# Designing a minibinder against a DUF1496 domain-containing protein

The surface covered by the binder was mostly one stretch of loop, flanked by strands, on a DUF1496 domain-containing protein from Gammaproteobacteria. It offered acidic side chains, backbone groups available for hydrogen bonding and small hydrophobic patches.

Target sequence: MKIANITFMLIGLSLSFNTYAKEYRGEIQSLGTGSLYGERCEFDSCAVIMVEDSHVGTCGPDSWDFVIRTDTESGKATLSQVLTAYTTGKEVVIGGTGKCDLMSTVESLKYIYFKFK

Starting binder: SIDEEFEEVLRKLAEIVKGDKEHQKTIDEVLKVGPEGFSDKQKEKVVKYFREGKVKEALQLLTKYLLRLKMQ

Predicted starting complex, target first:
């Protein structure tokens, strides 16, 4: 009898998305490439990224925190940014998509940039 | 101490996850490793999530920490 009211409340709660990905701010701890991750991935060419282990993302649990598709020019450029951040130790800001659409336990990366000086 | 708080949280989590074989296994393995196998920052984060009532997040962190330990 409050079916319509319950439906509105449930719809409202569903529309209060937990799909908004919190930005990660910090260093890159590791990255992985190769066929092992491509085989786990919807697009056969993916790289995985490890950040601070206290990070709790939208997907998981997994050893890896973010995944990028590397069969596109944008994905390859993103991988270069990650590698540079890893080797320099510089802090980055990572935004995820909030979705687990490339690997079911790893959040897809939307963007990465170096923290402003 | 953070070790005592962490162990207390683990005991409480063990009760919560009774009947959940995967999470029971996770808690059992964390207990075998002991608080010395985790950093203070790791233990603090798990305790914080548990105190906030975020049991799923606390369990996710514990599973992640175990998976990363196995990579080493």
């Amino acid at each position: 009898m409050k079916i319509a009211n319950i439906t509105f409340m449930l719809i409202g709660l569903s529309l209060s998305f937990n799909t908004y990905a919190k930005e990660y701010r910090g260093e890159i701890q590791s990255l992985g490439t190769g066929s092992l991750y491509g085989e786990r991935c919807e697009f056969d060419s993916c790289a995985v990224i490890m950040v601070e282990d206290s990070h709790v993302g939208t997907c998981g649990p997994d050893s890896w925190d973010f995944v990028i598709r590397t069969d596109t020019e944008s994905g390859k450029a993103t991988l270069s940014q990650v590698l540079t951040a890893y080797t320099t130790g510089k802090e980055v800001v990572i935004g995820g998509t909030g979705k687990c659409d490339l690997m079911s336990t790893v959040e897809s990366l939307k963007y990465i940039y170096f923290k402003f000086k | 101490s953070i070790d005592e708080e962490f162990e207390e949280v683990l005991r409480k989590l063990a009760e919560i996850v009774k009947g959940d074989k995967e999470h029971q296994k996770t808690i059992d393995e964390v207990l075998k490793v002991g608080p010395e196998g985790f950093s203070d920052k790791q233990k603090e984060k798990v305790v914080k999530y548990f105190r906030e009532g975020k049991v799923k997040e606390a369990l996710q962190l514990l599973t992640k920490y175990l998976l990363r330990l196995k990579m080493q």

The site ran from target Met50 to Asp65, and the 72-residue binder met it with helices 3 and 4. All structures were computed, as was every verdict on whether binding rose, fell or held steady; nothing was measured. Each design was compared with the parent sequence, the best one found up to that point.

## Design 1: Glu7Arg and Leu67Gln

Binder Glu7, in helix 1, had no lasting target contact, while Leu67, in helix 4, rested against target Asp62. The pair was predicted to diminish binding. Arg7 stayed clear of the target, and Gln67 kept the Asp62 contact while adding a hydrogen bond to the target's Ser63 backbone. The contacts did not explain the decline.

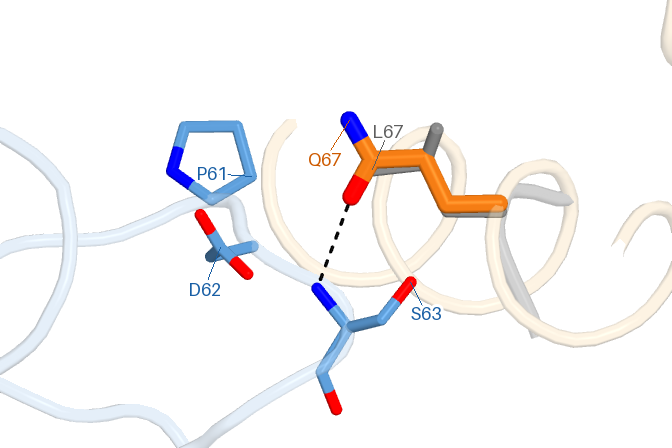
Leu67Gln near target Pro61, Asp62 and Ser63, with the old side chain gray, the new one orange and target residues blue. Dashes in these pictures mark polar contacts in a single prediction; a bond that most other predictions lack is treated as absent in the text.

## Design 2: Thr63Leu and Arg68Leu

In binder helix 4, Thr63 touched target Pro61. Arg68 lay against target Met50, Asp53 and Ser63, hydrogen-bonded to the Val51 and Ser63 backbones, and formed a salt bridge with Asp65. The modelled interface deteriorated. Both leucines preserved the packing at their positions, but Leu68 could supply neither charge nor side-chain hydrogen bonds. That probably outweighed the new bonds from binder Lys64 to the target backbone.

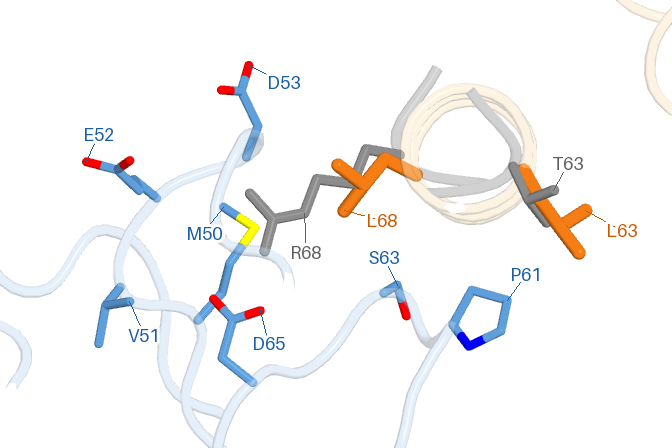
Arg68Leu and Thr63Leu with target Met50, Val51, Asp53, Pro61, Ser63 and Asp65.

## Design 3: Lys41Leu and Leu67Asp

Binder Lys41, in helix 3, formed a salt bridge with target Glu52, and Leu67 touched target Asp62. These substitutions were expected to reduce affinity sharply, and no reliable complex emerged. Removing a positive charge while placing a short acid beside target Asp62 may have been too costly on this acidic surface.

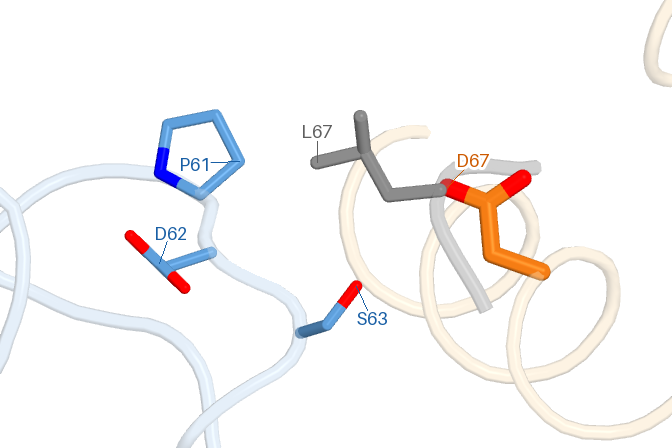
Leu67Asp beside target Pro61, Asp62 and Ser63.

## Design 4: Tyr49Val and Leu67Ser

Binder Tyr49, in helix 3, leaned on target Val56, and Leu67 on target Asp62. Predicted binding was essentially unchanged, so the parent sequence stayed. Val49 lost touch with the target, while Ser67 hydrogen-bonded to target Ser63. New polar contacts with target Asp53 may have offset lost packing.

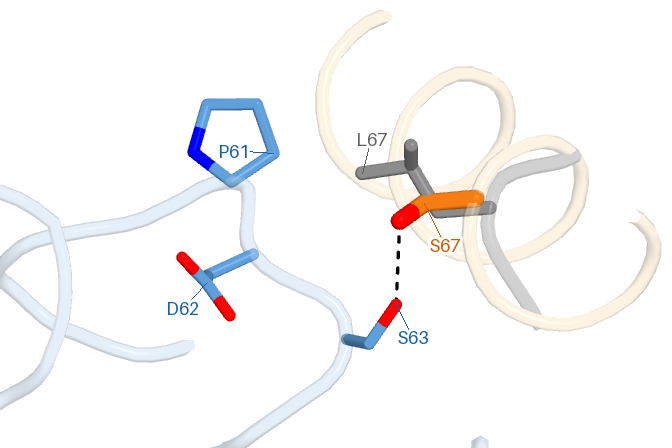
Leu67Ser near target Pro61, Asp62 and Ser63.

## Design 5: Lys41Arg and Lys64Tyr

Binder Lys41 paired with target Glu52. Lys64, in helix 4, lay against target Asp53, hydrogen-bonded to the His55 backbone and formed a salt bridge with Asp65. The design was far inferior by the score, and its placement was uncertain. Arginine preserved the charge at 41, so the likelier cause was exchanging the flexible, charged Lys64 for a neutral ring.

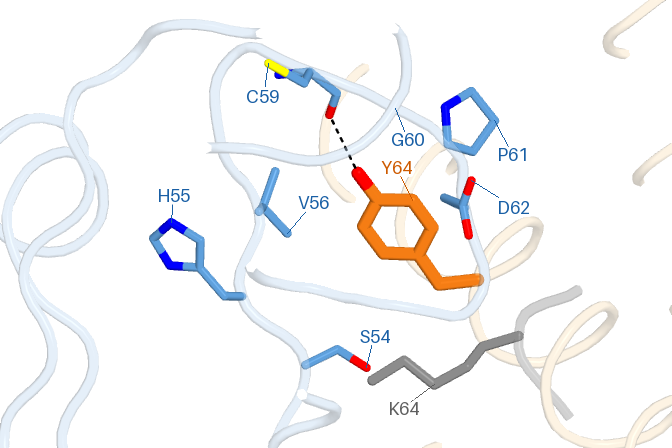
Lys64Tyr with target residues including His55, Gly60, Pro61 and Asp62.

## Design 6: Leu67Ser and Arg68Asn

Binder Leu67 contacted target Asp62, and Arg68 held its network with target Val51, Ser63 and Asp65. The combination was predicted to weaken binding greatly, leaving no dependable binding mode. Since Ser67 had been tolerated in design 4, suspicion fell on Asn68, which was uncharged and probably too short.

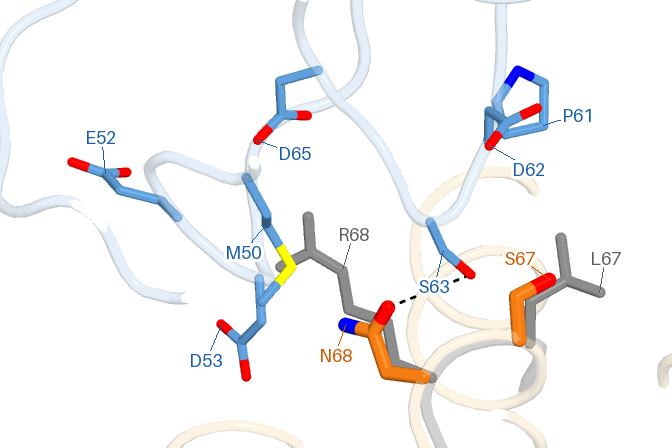
Arg68Asn and Leu67Ser with target Met50, Asp53, Asp62, Ser63 and Asp65.

## Design 7: Tyr65Glu and Arg68Tyr

In helix 4, binder Tyr65 lay against target Asp53, and Arg68 bridged to target Asp65. The modelled interface deteriorated severely, with no trustworthy arrangement of the chains. Adding an acid near target Asp53 and removing the arginine could each have spoiled the charge match.

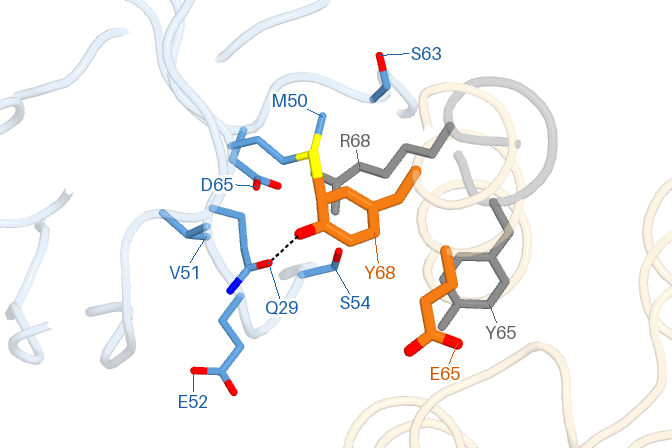
Arg68Tyr and Tyr65Glu with target Met50, Val51, Glu52, Ser63 and Asp65.

## Design 8: Lys45Ile and Leu67Glu

Binder Lys45, in helix 3, touched target Ser54, and Leu67 touched target Asp62. Expected affinity held about level, and neither substitution was kept. Ile45 contacted target Asp53 and Ser54, while Glu67 shifted to target Ser63. An acid could therefore be accommodated at 67, perhaps because glutamate was long enough to turn away from Asp62.

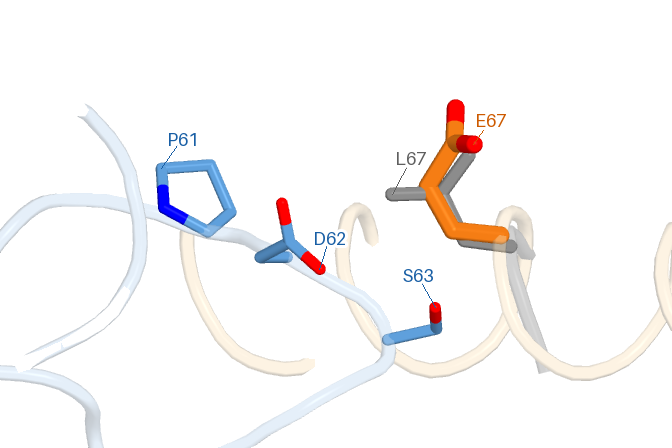
Leu67Glu alongside target Pro61, Asp62 and Ser63.

## Design 9: Gln42Phe and Thr63Tyr

Binder Gln42, in helix 3, touched and hydrogen-bonded to target Asp53, while Thr63 met target Pro61. This design was inferior by the score. Both rings retained those neighbours, but the hydrogen bond disappeared, as did binder Arg68's packing against Asp53. A carboxylate plausibly preferred an amide partner to phenylalanine, though Tyr63 may also have contributed.

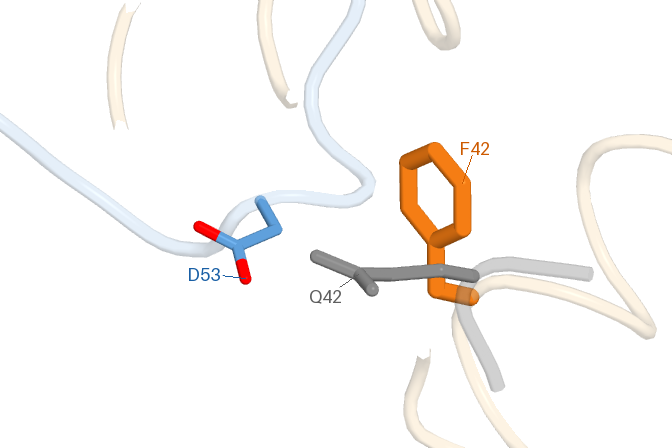
Gln42Phe beside target Asp53.

## Design 10: Gly53Asn and Arg68Lys

Binder Gly53 sat in a loop with no persistent target contact, whereas Arg68 bonded to both the target backbone and Asp65. A large drop in affinity was expected, and the complex could not be modelled reliably. Lysine retained the charge, suggesting that arginine's broad guanidinium group, which can donate hydrogen bonds in several directions, also mattered.

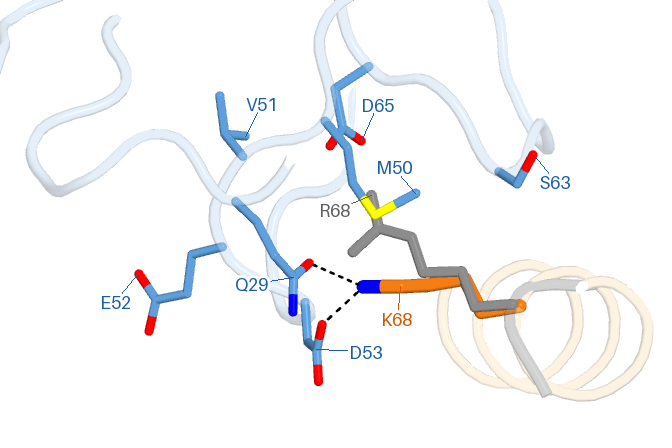
Arg68Lys with target Met50, Val51, Asp53, Ser63 and Asp65.

## Design 11: Leu61Asp and Arg68His

Binder Leu61, in helix 4, covered target Ser54 and Val56, and Arg68 reached target Val51, Ser63 and Asp65. The substitutions were predicted to diminish binding drastically, with no credible docking. Aspartate probably suited the valine patch poorly, and histidine lacked arginine's reach and dependable charge.

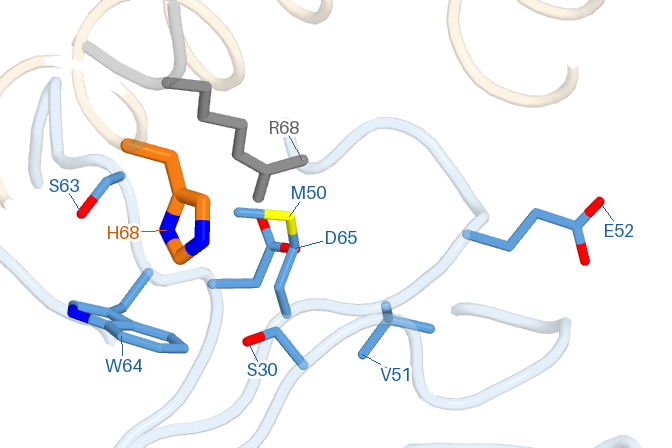
Arg68His with target Met50, Val51, Ser63, Trp64 and Asp65.

## Design 12: Asp20Asn and Leu31Lys

Neither binder Asp20, in a loop, nor Leu31, in helix 2, touched the target consistently. The modelled interface was about as good as before, and the parent sequence was retained. Both new residues also remained outside the interface, which probably explained the lack of effect.

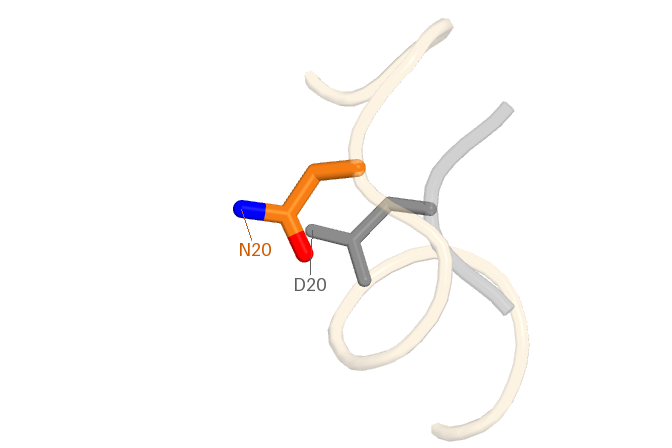
Asp20Asn, with no target residue close enough to be drawn.

## Design 13: Lys41Glu and Lys45Glu

Binder Lys41 formed the salt bridge with target Glu52, and Lys45 lay against target Ser54. The pair was predicted to boost binding and entered the parent sequence. Glu41 lost the bridge, while Glu45 still touched Ser54. Binder Lys64 gained a hydrogen bond to the target's Asp53 backbone, and Arg68 gained a salt bridge with its side chain. Better seating of helix 4 may thus have outweighed the added negative charge.

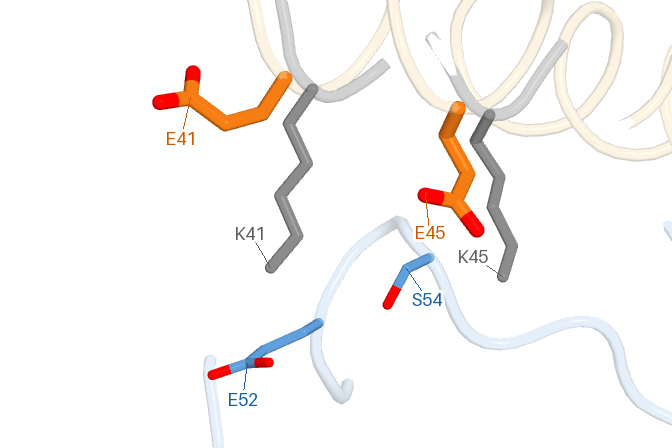
Lys45Glu and Lys41Glu with target Glu52 and Ser54.

## Design 14: Glu45Asp and Lys64Asn

Binder Glu45 touched target Ser54, while Lys64 now bonded to the target's Asp53 and His55 backbones as well as Asp65. The design was markedly inferior by the score and had no well-defined position on the target. Both side chains had become shorter, and neutral Asn64 presumably could not replace lysine's network.

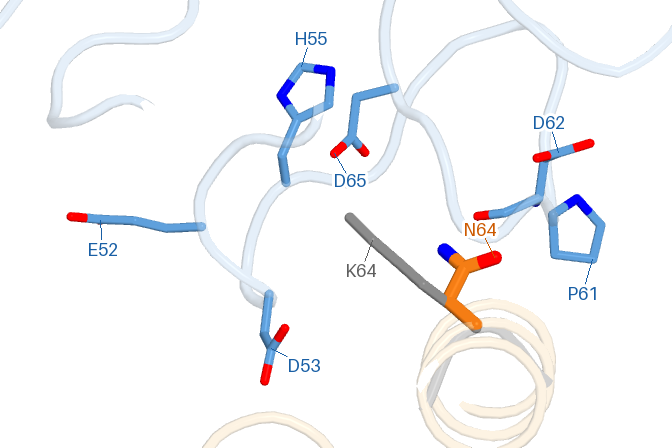
Lys64Asn, laid onto the parent's pose, with target Asp53, His55 and Asp65.

## Design 15: Tyr49Trp and Lys64Gln

Binder Tyr49 contacted target Val56, and Lys64 linked target Asp53, His55 and Asp65. These changes were predicted to weaken binding substantially, and no convincing complex formed. Glutamine offered more reach than asparagine but still no charge, the likely shortcoming, although bulky Trp49 could not be excluded.

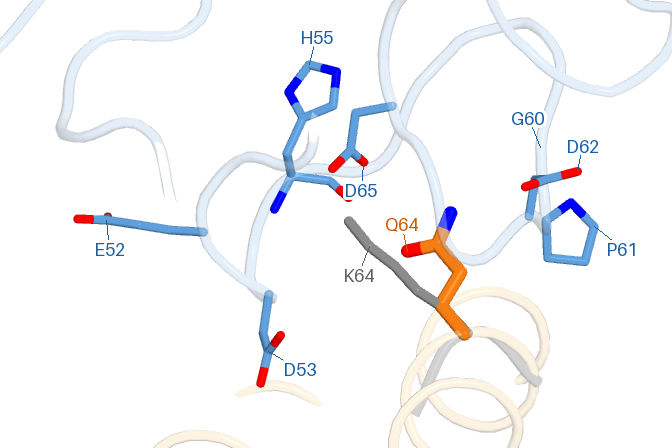
Lys64Gln, laid onto the parent's pose, with target Asp53, His55 and Asp65.

## Design 16: Glu45Asp and Leu67Phe

Binder Glu45 rested on target Ser54, and Leu67 on target Asp62. The pair was expected to reduce affinity. Phe67 spread across target Pro61, Asp62 and Ser63, but Asp45 only grazed Ser54. Either the shorter reach at 45 or a ring on a largely polar patch may have been responsible.

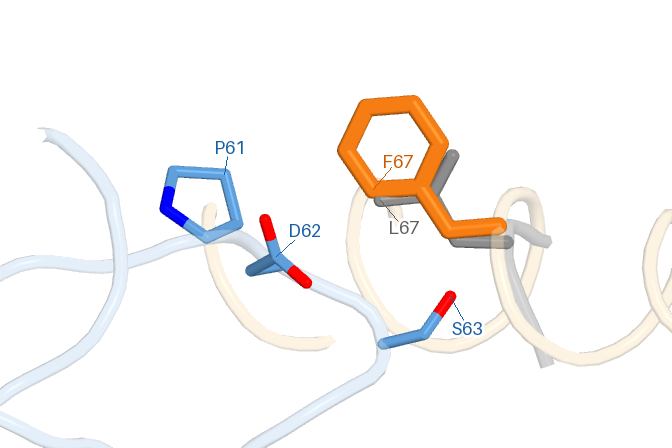
Leu67Phe against target Pro61, Asp62 and Ser63.

## Design 17: Thr26Val and Tyr49His

Binder Thr26, in helix 2, had no regular target contact, and Tyr49 leaned on target Val56. The design was superior by the score and became the parent sequence. Val26 stayed away from the target, and His49 merely brushed Val56. The contacts offered no explanation for the gain, which could not be assigned to either substitution.

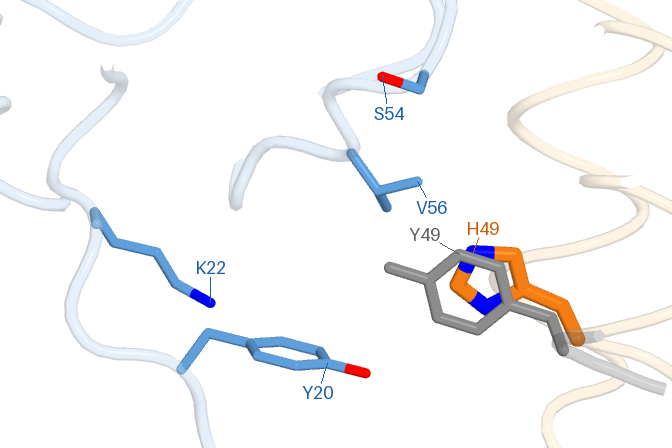
Tyr49His with target Tyr20, Lys22, Ser54 and Val56.

## Design 18: Glu41Lys and Gly53Asn

Neither binder Glu41 nor loop residue Gly53 engaged the target steadily. The changes were predicted to strengthen binding, and both were carried forward. Lys41 restored the salt bridge with target Glu52, a plausible source of the gain, while Asn53 made no lasting contact. In hindsight, Glu45 may have driven the gain in design 13, and Lys68 the decline in design 10.

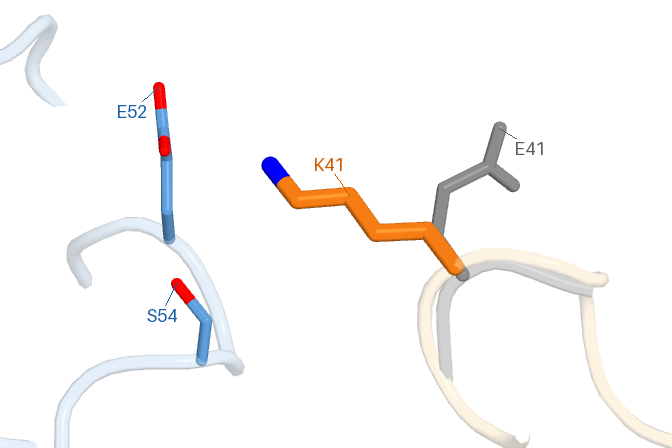
Glu41Lys with target Glu52 and Ser54.

## Design 19: Lys41Arg and Leu61Trp

Binder Lys41 again paired with target Glu52, and Leu61 covered target Ser54 and Val56. The modelled interface deteriorated sharply. Arg41 kept the bridge and touched target Asp53, while Trp61 extended from target Asp53 to Val56. However, binder Glu45 lost target Ser54, Glu57 lost Val56, and Lys64 lost its bond to the Asp53 backbone. The large indole probably displaced its neighbours, though Arg41 was never tested alone.

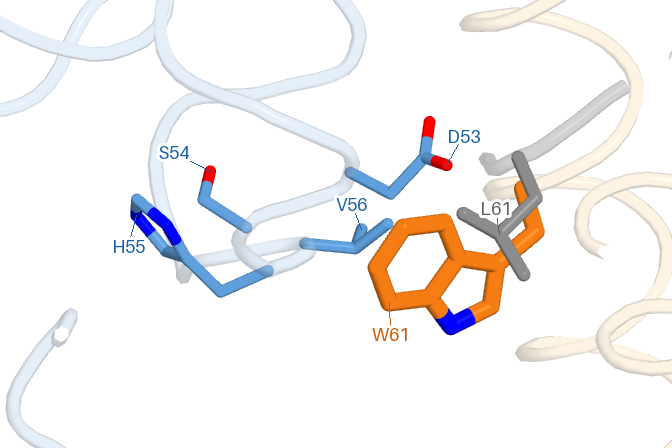
Leu61Trp against target Asp53, Ser54, His55 and Val56.

## The resulting binder

Design 18 was the best overall, far superior to the start by the score, and its interface was predicted with confidence. It carried Thr26Val, Lys45Glu, Tyr49His and Gly53Asn, with position 41 back to lysine.

Final sequence: SIDEEFEEVLRKLAEIVKGDKEHQKVIDEVLKVGPEGFSDKQKEEVVKHFRENKVKEALQLLTKYLLRLKMQ

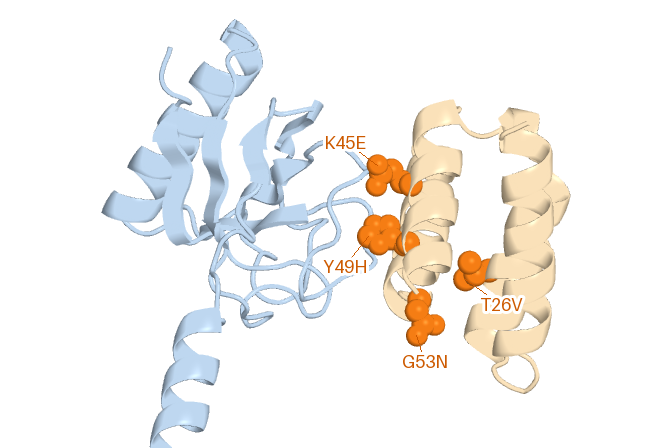
The final complex, with the target pale blue, the binder pale orange and side chains that differ from the start as orange spheres.

## What this target wants from a binder

The predictions favored Lys64 and Arg68 on binder helix 4, long positive side chains that paired with target Asp65 and hydrogen-bonded to the loop backbone. Every design replacing either fared worse, even with lysine at 68, although each also carried another substitution.

Around them, the models favored a medium-sized hydrophobic Leu61 over target Ser54 and Val56, and a hydrogen-bond donor, Gln42, facing target Asp53. Binder Tyr65 also covered Asp53, Thr63 met target Pro61, and Met71, never varied, lay on target Met50 and Trp64. On helix 3, the preferred combination was Lys41 opposite target Glu52, though that bridge was dispensable, with Glu45 beside target Ser54. Binder positions 49 and 67 accepted some smaller or polar residues.

The predictions argued against disturbing the lysine and arginine pair, placing acids at binder positions 61 or 65, or introducing large rings at 42, 61, 63 or 67 simply to touch more of the target.